# A nanobody against PqqA binding protein

The target is a PqqA binding protein from Alphaproteobacteria. Its site is built mainly from helices and adjoining loops, where acidic side chains lie among hydrophobic ones.

Target sequence: MNTAAAPAARRRMRVSEASVPTLARGAKLRFDETRQRWVLLVPERVMAPDEIAVEILQLCDGKRTVADVIDLLVEKYTAPREEIGADVIAMLQDLAESGFLVEAKS

Starting nanobody: QLQLVESGGGLVQAGGSLRLSCTASGSSYNAGWFRQGPGKEREFVAYISRSGALLYYADSVKGRFTISRDNAKNTLYLQMNSLKSEDTAVYYCAAGRVPLLRYAVWGKGTRVTVSS

Computed backbone of the complex, before any changes:
Amino acid sequence: MNTAAAPAARRRMRVSEASVPTLARGAKLRFDETRQRWVLLVPERVMAPDEIAVEILQLCDGKRTVADVIDLLVEKYTAPREEIGADVIAMLQDLAESGFLVEAKS
Amino acid sequence: QLQLVESGGGLVQAGGSLRLSCTASGSSYNAGWFRQGPGKEREFVAYISRSGALLYYADSVKGRFTISRDNAKNTLYLQMNSLKSEDTAVYYCAAGRVPLLRYAVWGKGTRVTVSS
């Protein structure tokens, strides 16, 4: 069942290979020196992204397209590009639905 | 409701091998293995994306452990080679959405004991 939850605050990006993703204002990826791990700082909480999410988010600089991100990962992983791309888009779409990822301007 | 059941744990001599399995009641999830040694906090071991295309390992197990999955069987595997005493732990599988794997559904664990 597809039910909308919050009409006024919802400004989600529809992620495709042409998208140019960046973290939303108020979301910041930061290295925690004490615990030696990356954290995602968002309003009201701190999230602990998994290792793949960190790798992908570090590539989302507001200048690279999703296609660029996928191509870089293809150089590192041996799986077919289609499978890598599906995983990347699903992850980025989930973050966009949560309000932490937006389309970069220009 | 997604349920995960680990199996394959047991007693093995150092230098030996063991294969863990985790069977899920559903599909379409990112997954990983975690472990908790005696008196220690639960720690990350390995991660595999929904399709199996993206893999990640803790430094302590790189080159010795291999994560894989068979999505037709809803089963996640951890092949553990060159086992050491410090690998002794209860091993848990977990499944969920990226990046919120820490909110994932967890199995009950399977115990691995590595004897010298």

Numbering runs sequentially along each chain, not by an antibody scheme. All structures and changes in binding are predictions rather than measurements. Each mutant is compared with the working design, the best one so far.

## The CDR2 and CDR3 loops

Think of Ser49→Lys as a predicted downgrade to binding. In the binder's CDR2 loop, Ser49 hydrogen-bonds to target Asp87. Lysine might seem a natural partner for that acid, but the mutant has no reliable pose. Perhaps a long, charged side chain is hard to accommodate here.

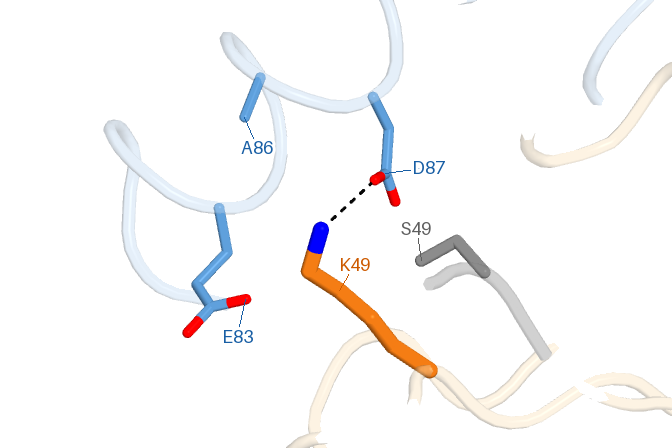
Ser49→Lys near target Glu83, Ala86 and Asp87, with the old side chain gray, the new one orange and target residues blue. In every panel, a dashed line is a polar contact in that particular model; the description keeps to bonds found in a majority of the models.

The Arg102→Ile mutant is expected to bind more weakly than the working design. Arg102, in CDR3, only grazes target Met47 and Ala48, and the mutant cannot be placed with confidence, so the contacts do not explain the loss.

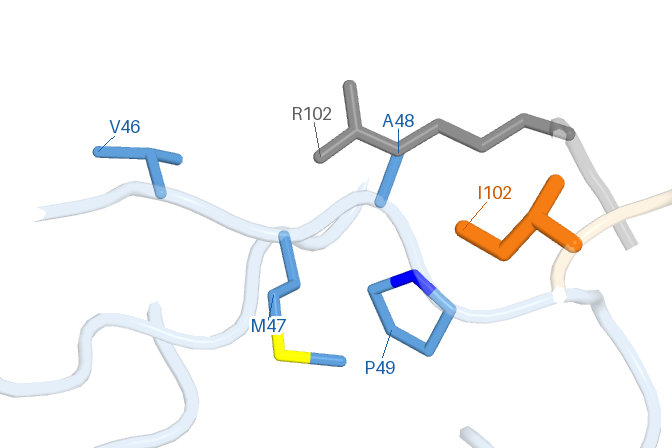
Arg102→Ile laid onto the earlier pose, beside target Met47, Ala48 and Pro49.

The short version for Tyr56→Phe + Leu100→Tyr: no real change in predicted binding. Tyr56, just past CDR2, rests against target Glu51, while Leu100 in CDR3 meets target Met47. One swap removes a hydroxyl and the other adds an aromatic ring. The resulting pose is uncertain, and neither is kept.

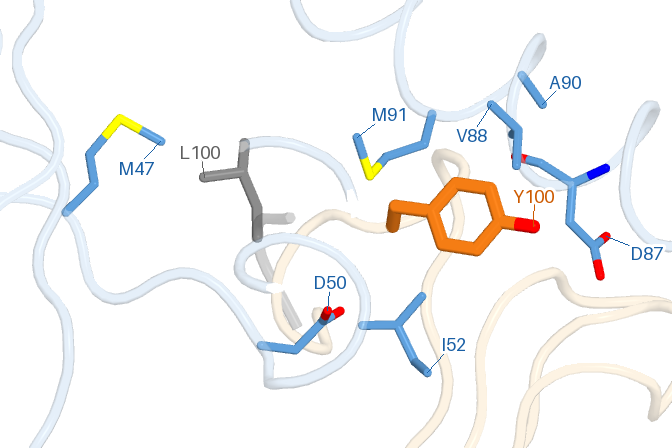
Leu100→Tyr laid onto the earlier pose, near target Met47, Asp50 and Met91.

## The far end of CDR2

With Leu54→Glu + Leu55→Met, the binder is predicted to bind less readily. Leu54 lies on a hydrophobic patch of target Ile52, Tyr77 and Ile84, which binder Leu55 only skims. No dependable pose emerges. Burying a charge on that patch is a plausible cost, though the two swaps cannot be separated.

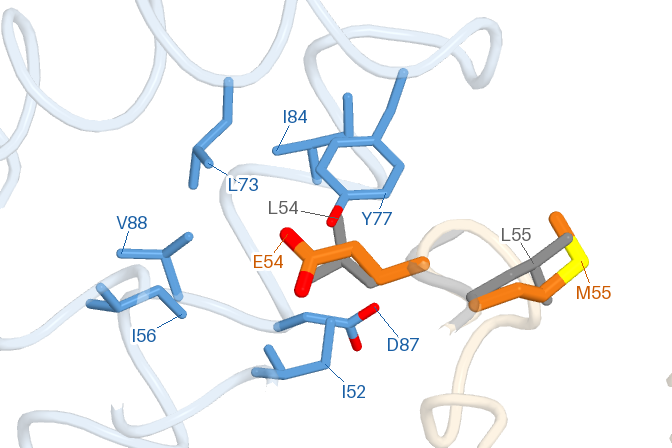
Leu54→Glu + Leu55→Met laid onto the earlier pose, near target Ile52, Tyr77 and Ile84.

Think of Leu54→Asn as a downgrade to modelled binding. Asparagine is close to leucine in size and uncharged, yet this mutant also lacks a trustworthy pose. The patch around target Ile52 and Ile84 probably needs a nonpolar partner.

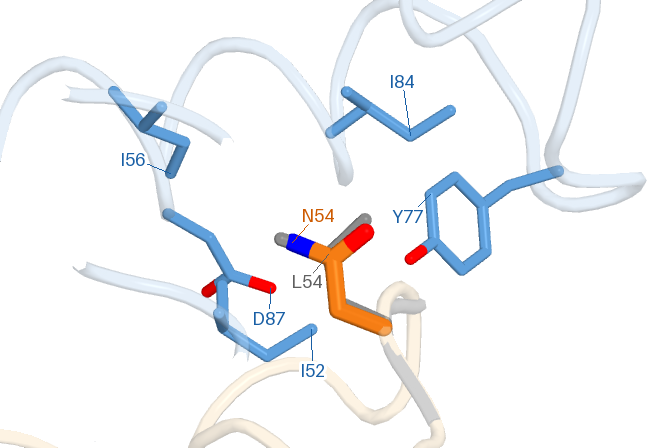
Leu54→Asn laid onto the earlier pose, beside target Ile52, Tyr77 and Ile84.

The Leu54→Phe mutant is expected to bind more strongly than the working design. Phenylalanine keeps leucine's contacts with target Ile52, Tyr77 and Ile84 and also reaches Asp87; its broad ring presumably covers the patch more fully. Nearby, binder Ser51 gains a hydrogen bond to the backbone of target Glu83, and binder Tyr56 gains one to target Tyr77, while binder Phe44 leaves target Glu51. Phe54 enters the working design.

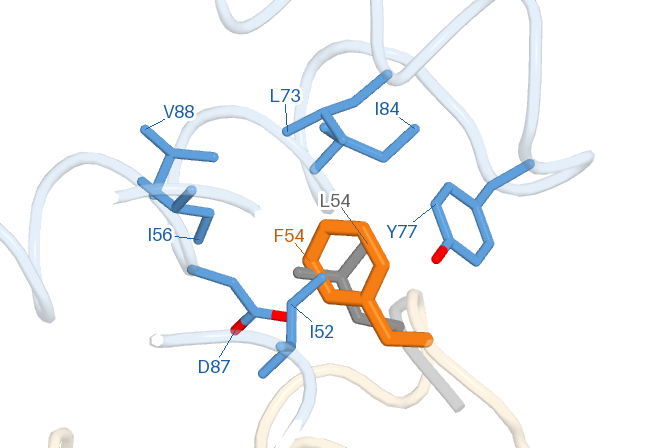
Leu54→Phe among target Ile52, Tyr77, Ile84 and Asp87.

## CDR1 and the flanks of the other loops

The short version for Asn30→Ser: predicted binding stays about level. Either side chain at this CDR1 position hydrogen-bonds to target Asp50, which may be why little changes. Binder Tyr29 picks up target Met91 as binder Leu100 lets it go. Asn30 stays.

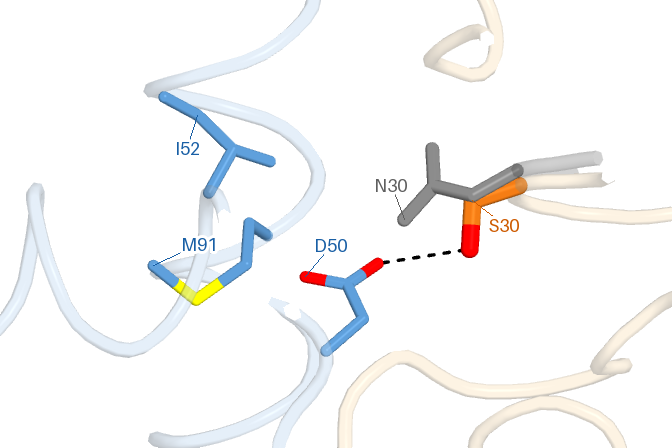
Asn30→Ser near target Asp50, Ile52 and Met91.

With Tyr56→Pro, the modelled binder engages the target less readily. Tyr56 leans on target Tyr77 and hydrogen-bonds to it, whereas the mutant has no convincing pose. Proline both removes the ring and constrains the backbone, and either could be responsible.

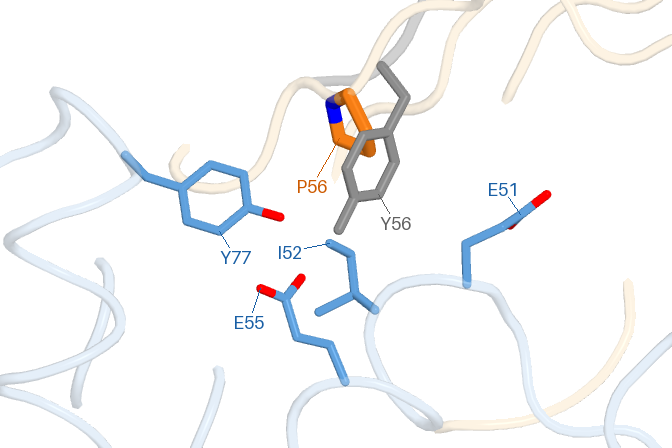
Tyr56→Pro near target Glu51, Ile52 and Tyr77.

Think of Arg102→Glu as neutral for predicted binding. In the current working design, Arg102 forms a salt bridge with target Glu51 and lies along target Ala48 to Asp50, but also sits near the positive target Arg37. Glutamate merely brushes target Arg45. Relief from repulsion may offset the lost contacts, although that would not explain the earlier isoleucine result. Arg102 stays.

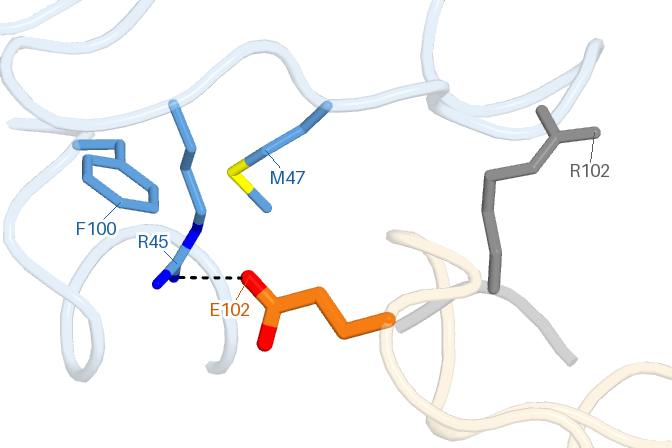
Arg102→Glu near target Arg45, Met47 and Phe100, with the old binder laid onto the new pose.

## Along the target helix from Glu83 to Leu95

The Ser51→Asp + Leu100→Ile mutant is expected to bind far more weakly than the working design. Ser51 hydrogen-bonds to target Asp87 and the backbone of Glu83. Leu100 touches target Met91 and Leu95 and shares a backbone hydrogen bond with target Asp50. Aspartate beside two acids could be repelled, but with two swaps and no reliable pose, the cause remains open.

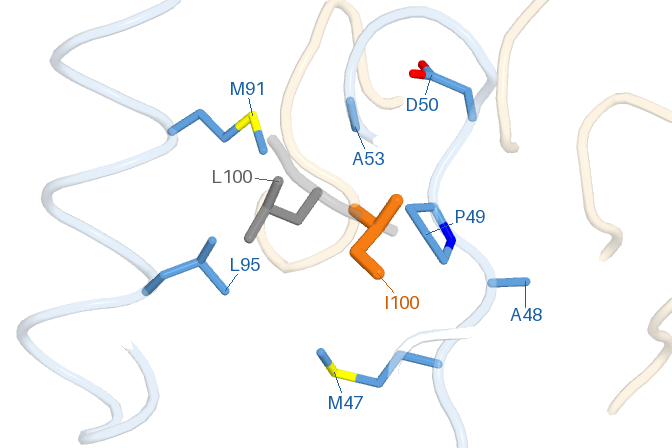
Leu100→Ile near target Asp50, Met91 and Leu95.

The short version for Pro99→Met + Leu100→Asn: little change in computed binding. Pro99 sits against target Ala90, Met91 and Asp94; methionine meets target Met47 and Leu95 instead, and Asn100 finds no lasting partner. Binder Arg97 gains a salt bridge to target Asp94, while binder Tyr56 loses target Tyr77. CDR3 seems able to trade one set of contacts for another. Neither swap is kept.

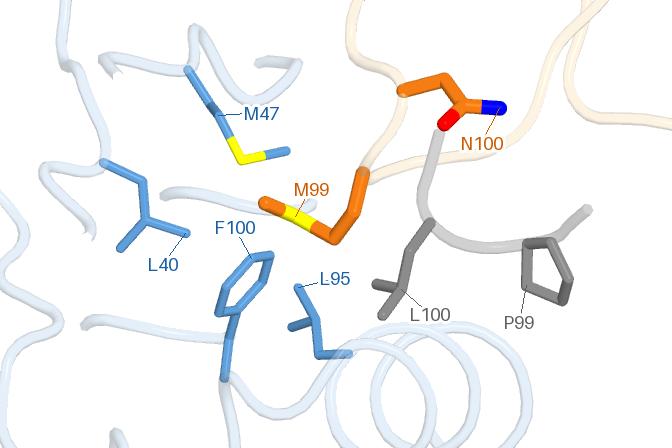
Pro99→Met + Leu100→Asn near target Leu40, Met47 and Leu95, with the old binder laid onto the new pose.

With Ala53→Phe, the binder is predicted to bind far less readily. The methyl group of binder Ala53 tucks against target Glu83 and Ile84, and the mutant cannot be placed reliably. There is probably no room for a ring, even though neighbouring position 54 welcomes one.

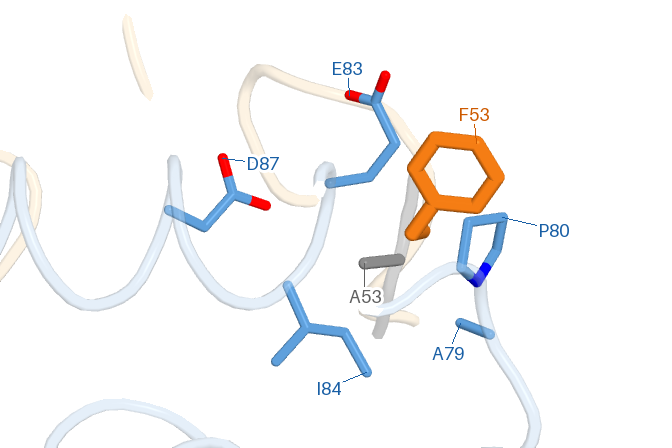
Ala53→Phe near target Glu83, Ile84 and Asp87.

Think of Ser51→Tyr as a predicted upgrade to binding. Serine's side-chain hydrogen bonds disappear, but the ring lies across target Ala86, Asp87 and Ala90. The backbone hydrogen bond to Asp87 survives, and the backbones of binder Arg50 and Gly52 now join in. Broader packing and a better-held carboxylate plausibly outweigh the losses, which include some CDR3 contacts. Tyr51 joins Phe54 in the working design.

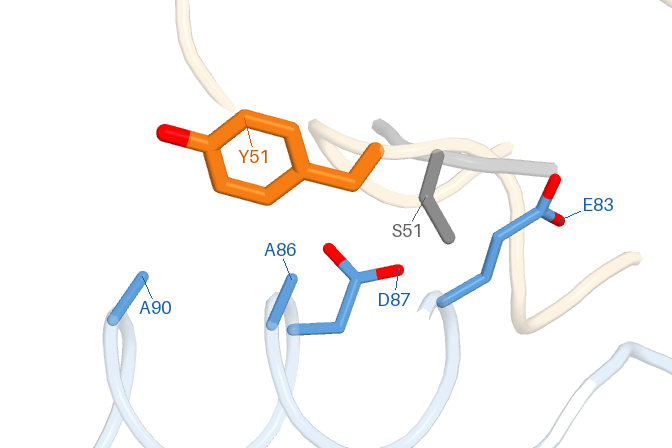
Ser51→Tyr beside target Glu83, Ala86, Asp87 and Ala90.

The Ser49→Tyr + Arg97→Lys mutant is expected to bind more strongly than the working design. Where Ser49 hydrogen-bonds to target Asp87, tyrosine spans target Asp50, Ile52 and Asp87, hydrogen-bonding to Asp50 and the backbone of target Ala53. Size alone therefore seems not to explain the earlier lysine result at 49.

In CDR3, Arg97 has no stable contact and Lys97 only grazes target Asp94. Elsewhere, binder Tyr29, Asn30 and Tyr56 lose hydrogen bonds. Tyr49 looks the likelier contributor, but no mutant isolates it. Both swaps are carried forward.

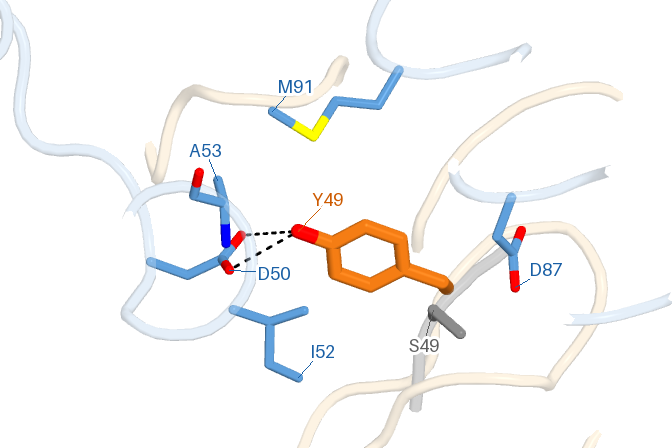
Ser49→Tyr among target Asp50, Ile52, Ala53 and Asp87.

The short version for Ala53→Tyr + Phe54→Leu: much worse predicted binding. Binder Ala53 fits against target Glu83, Ile84 and Asp87, while Phe54 covers the hydrophobic patch, now including target Val88. The mutant has no dependable pose. Earlier results suggest that both crowding at 53 and reduced coverage at 54 contribute, in unknown shares.

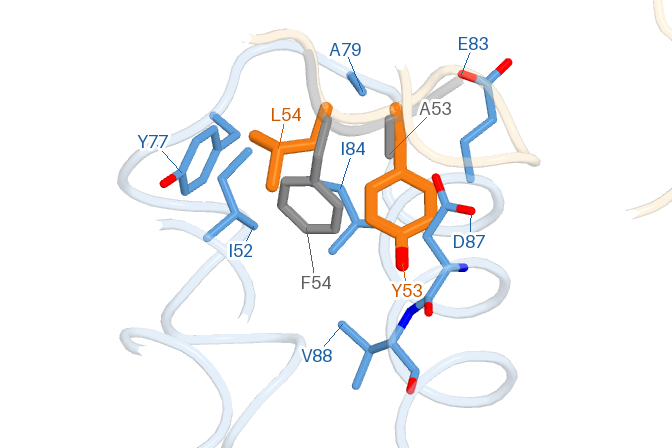
Ala53→Tyr + Phe54→Leu laid onto the earlier pose, near target Ile52, Tyr77, Glu83 and Ile84.

With Val98→Thr, the binder is predicted to bind more readily. This CDR3 residue moves from target Met91 to Asp94. Threonine resembles valine in shape but carries a hydroxyl, which may suit an acidic neighbour, though no hydrogen bond appears between them. Binder Pro99 gains contact with target Asp94, binder Leu100 regains target Met91, and binder Arg102 leaves target Arg45 and hydrogen-bonds to the backbone of target Ala48. The benefit may come from the whole loop settling. Thr98 is kept.

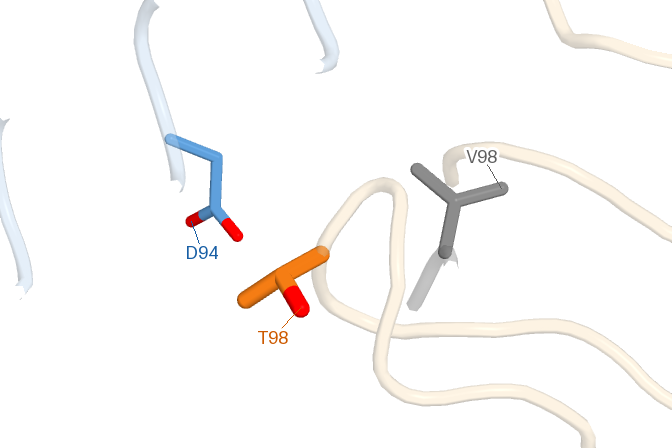
Val98→Thr beside target Asp94, with the old binder laid onto the new pose.

## The whole interface

The best design carries Ser49→Tyr + Ser51→Tyr + Leu54→Phe + Arg97→Lys + Val98→Thr. Its predicted binding is far better than that of the starting nanobody, and its interface is modelled with confidence.

Final sequence: QLQLVESGGGLVQAGGSLRLSCTASGSSYNAGWFRQGPGKEREFVAYIYRYGAFLYYADSVKGRFTISRDNAKNTLYLQMNSLKSEDTAVYYCAAGKTPLLRYAVWGKGTRVTVSS

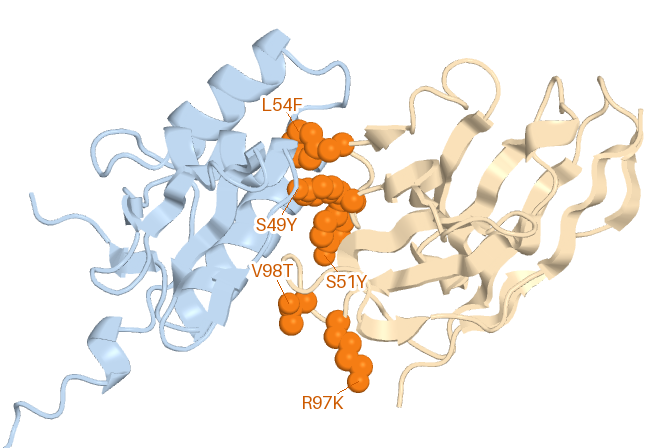
The final complex, with the target pale blue, the binder pale orange and side chains that differ from the start as orange spheres.

The predictions favor an interface carried by CDR2, whose backbone from 50 to 53 hydrogen-bonds to target Asp87. Aromatic side chains surround that anchor: Tyr49 reaches target Asp50, Tyr51 lies along the helix, and Phe54 covers target Ile52, Tyr77 and Ile84. Binder position 53 does best as a small alanine, while Tyr56 extends the contact over target Asp50 to Ile52. CDR3 appears more adaptable, with a small polar Thr98 beside target Asp94 and nonpolar Pro99 and Leu100 around target Met91.

The same predictions argue against rings at binder position 53, polar side chains at 54, lysine at 49, proline at 56, isoleucine at 102 and, less certainly, aspartate at 51. Although the site is rich in acids, they favor meeting it mainly with hydrogen bonds and well-fitted, uncharged side chains.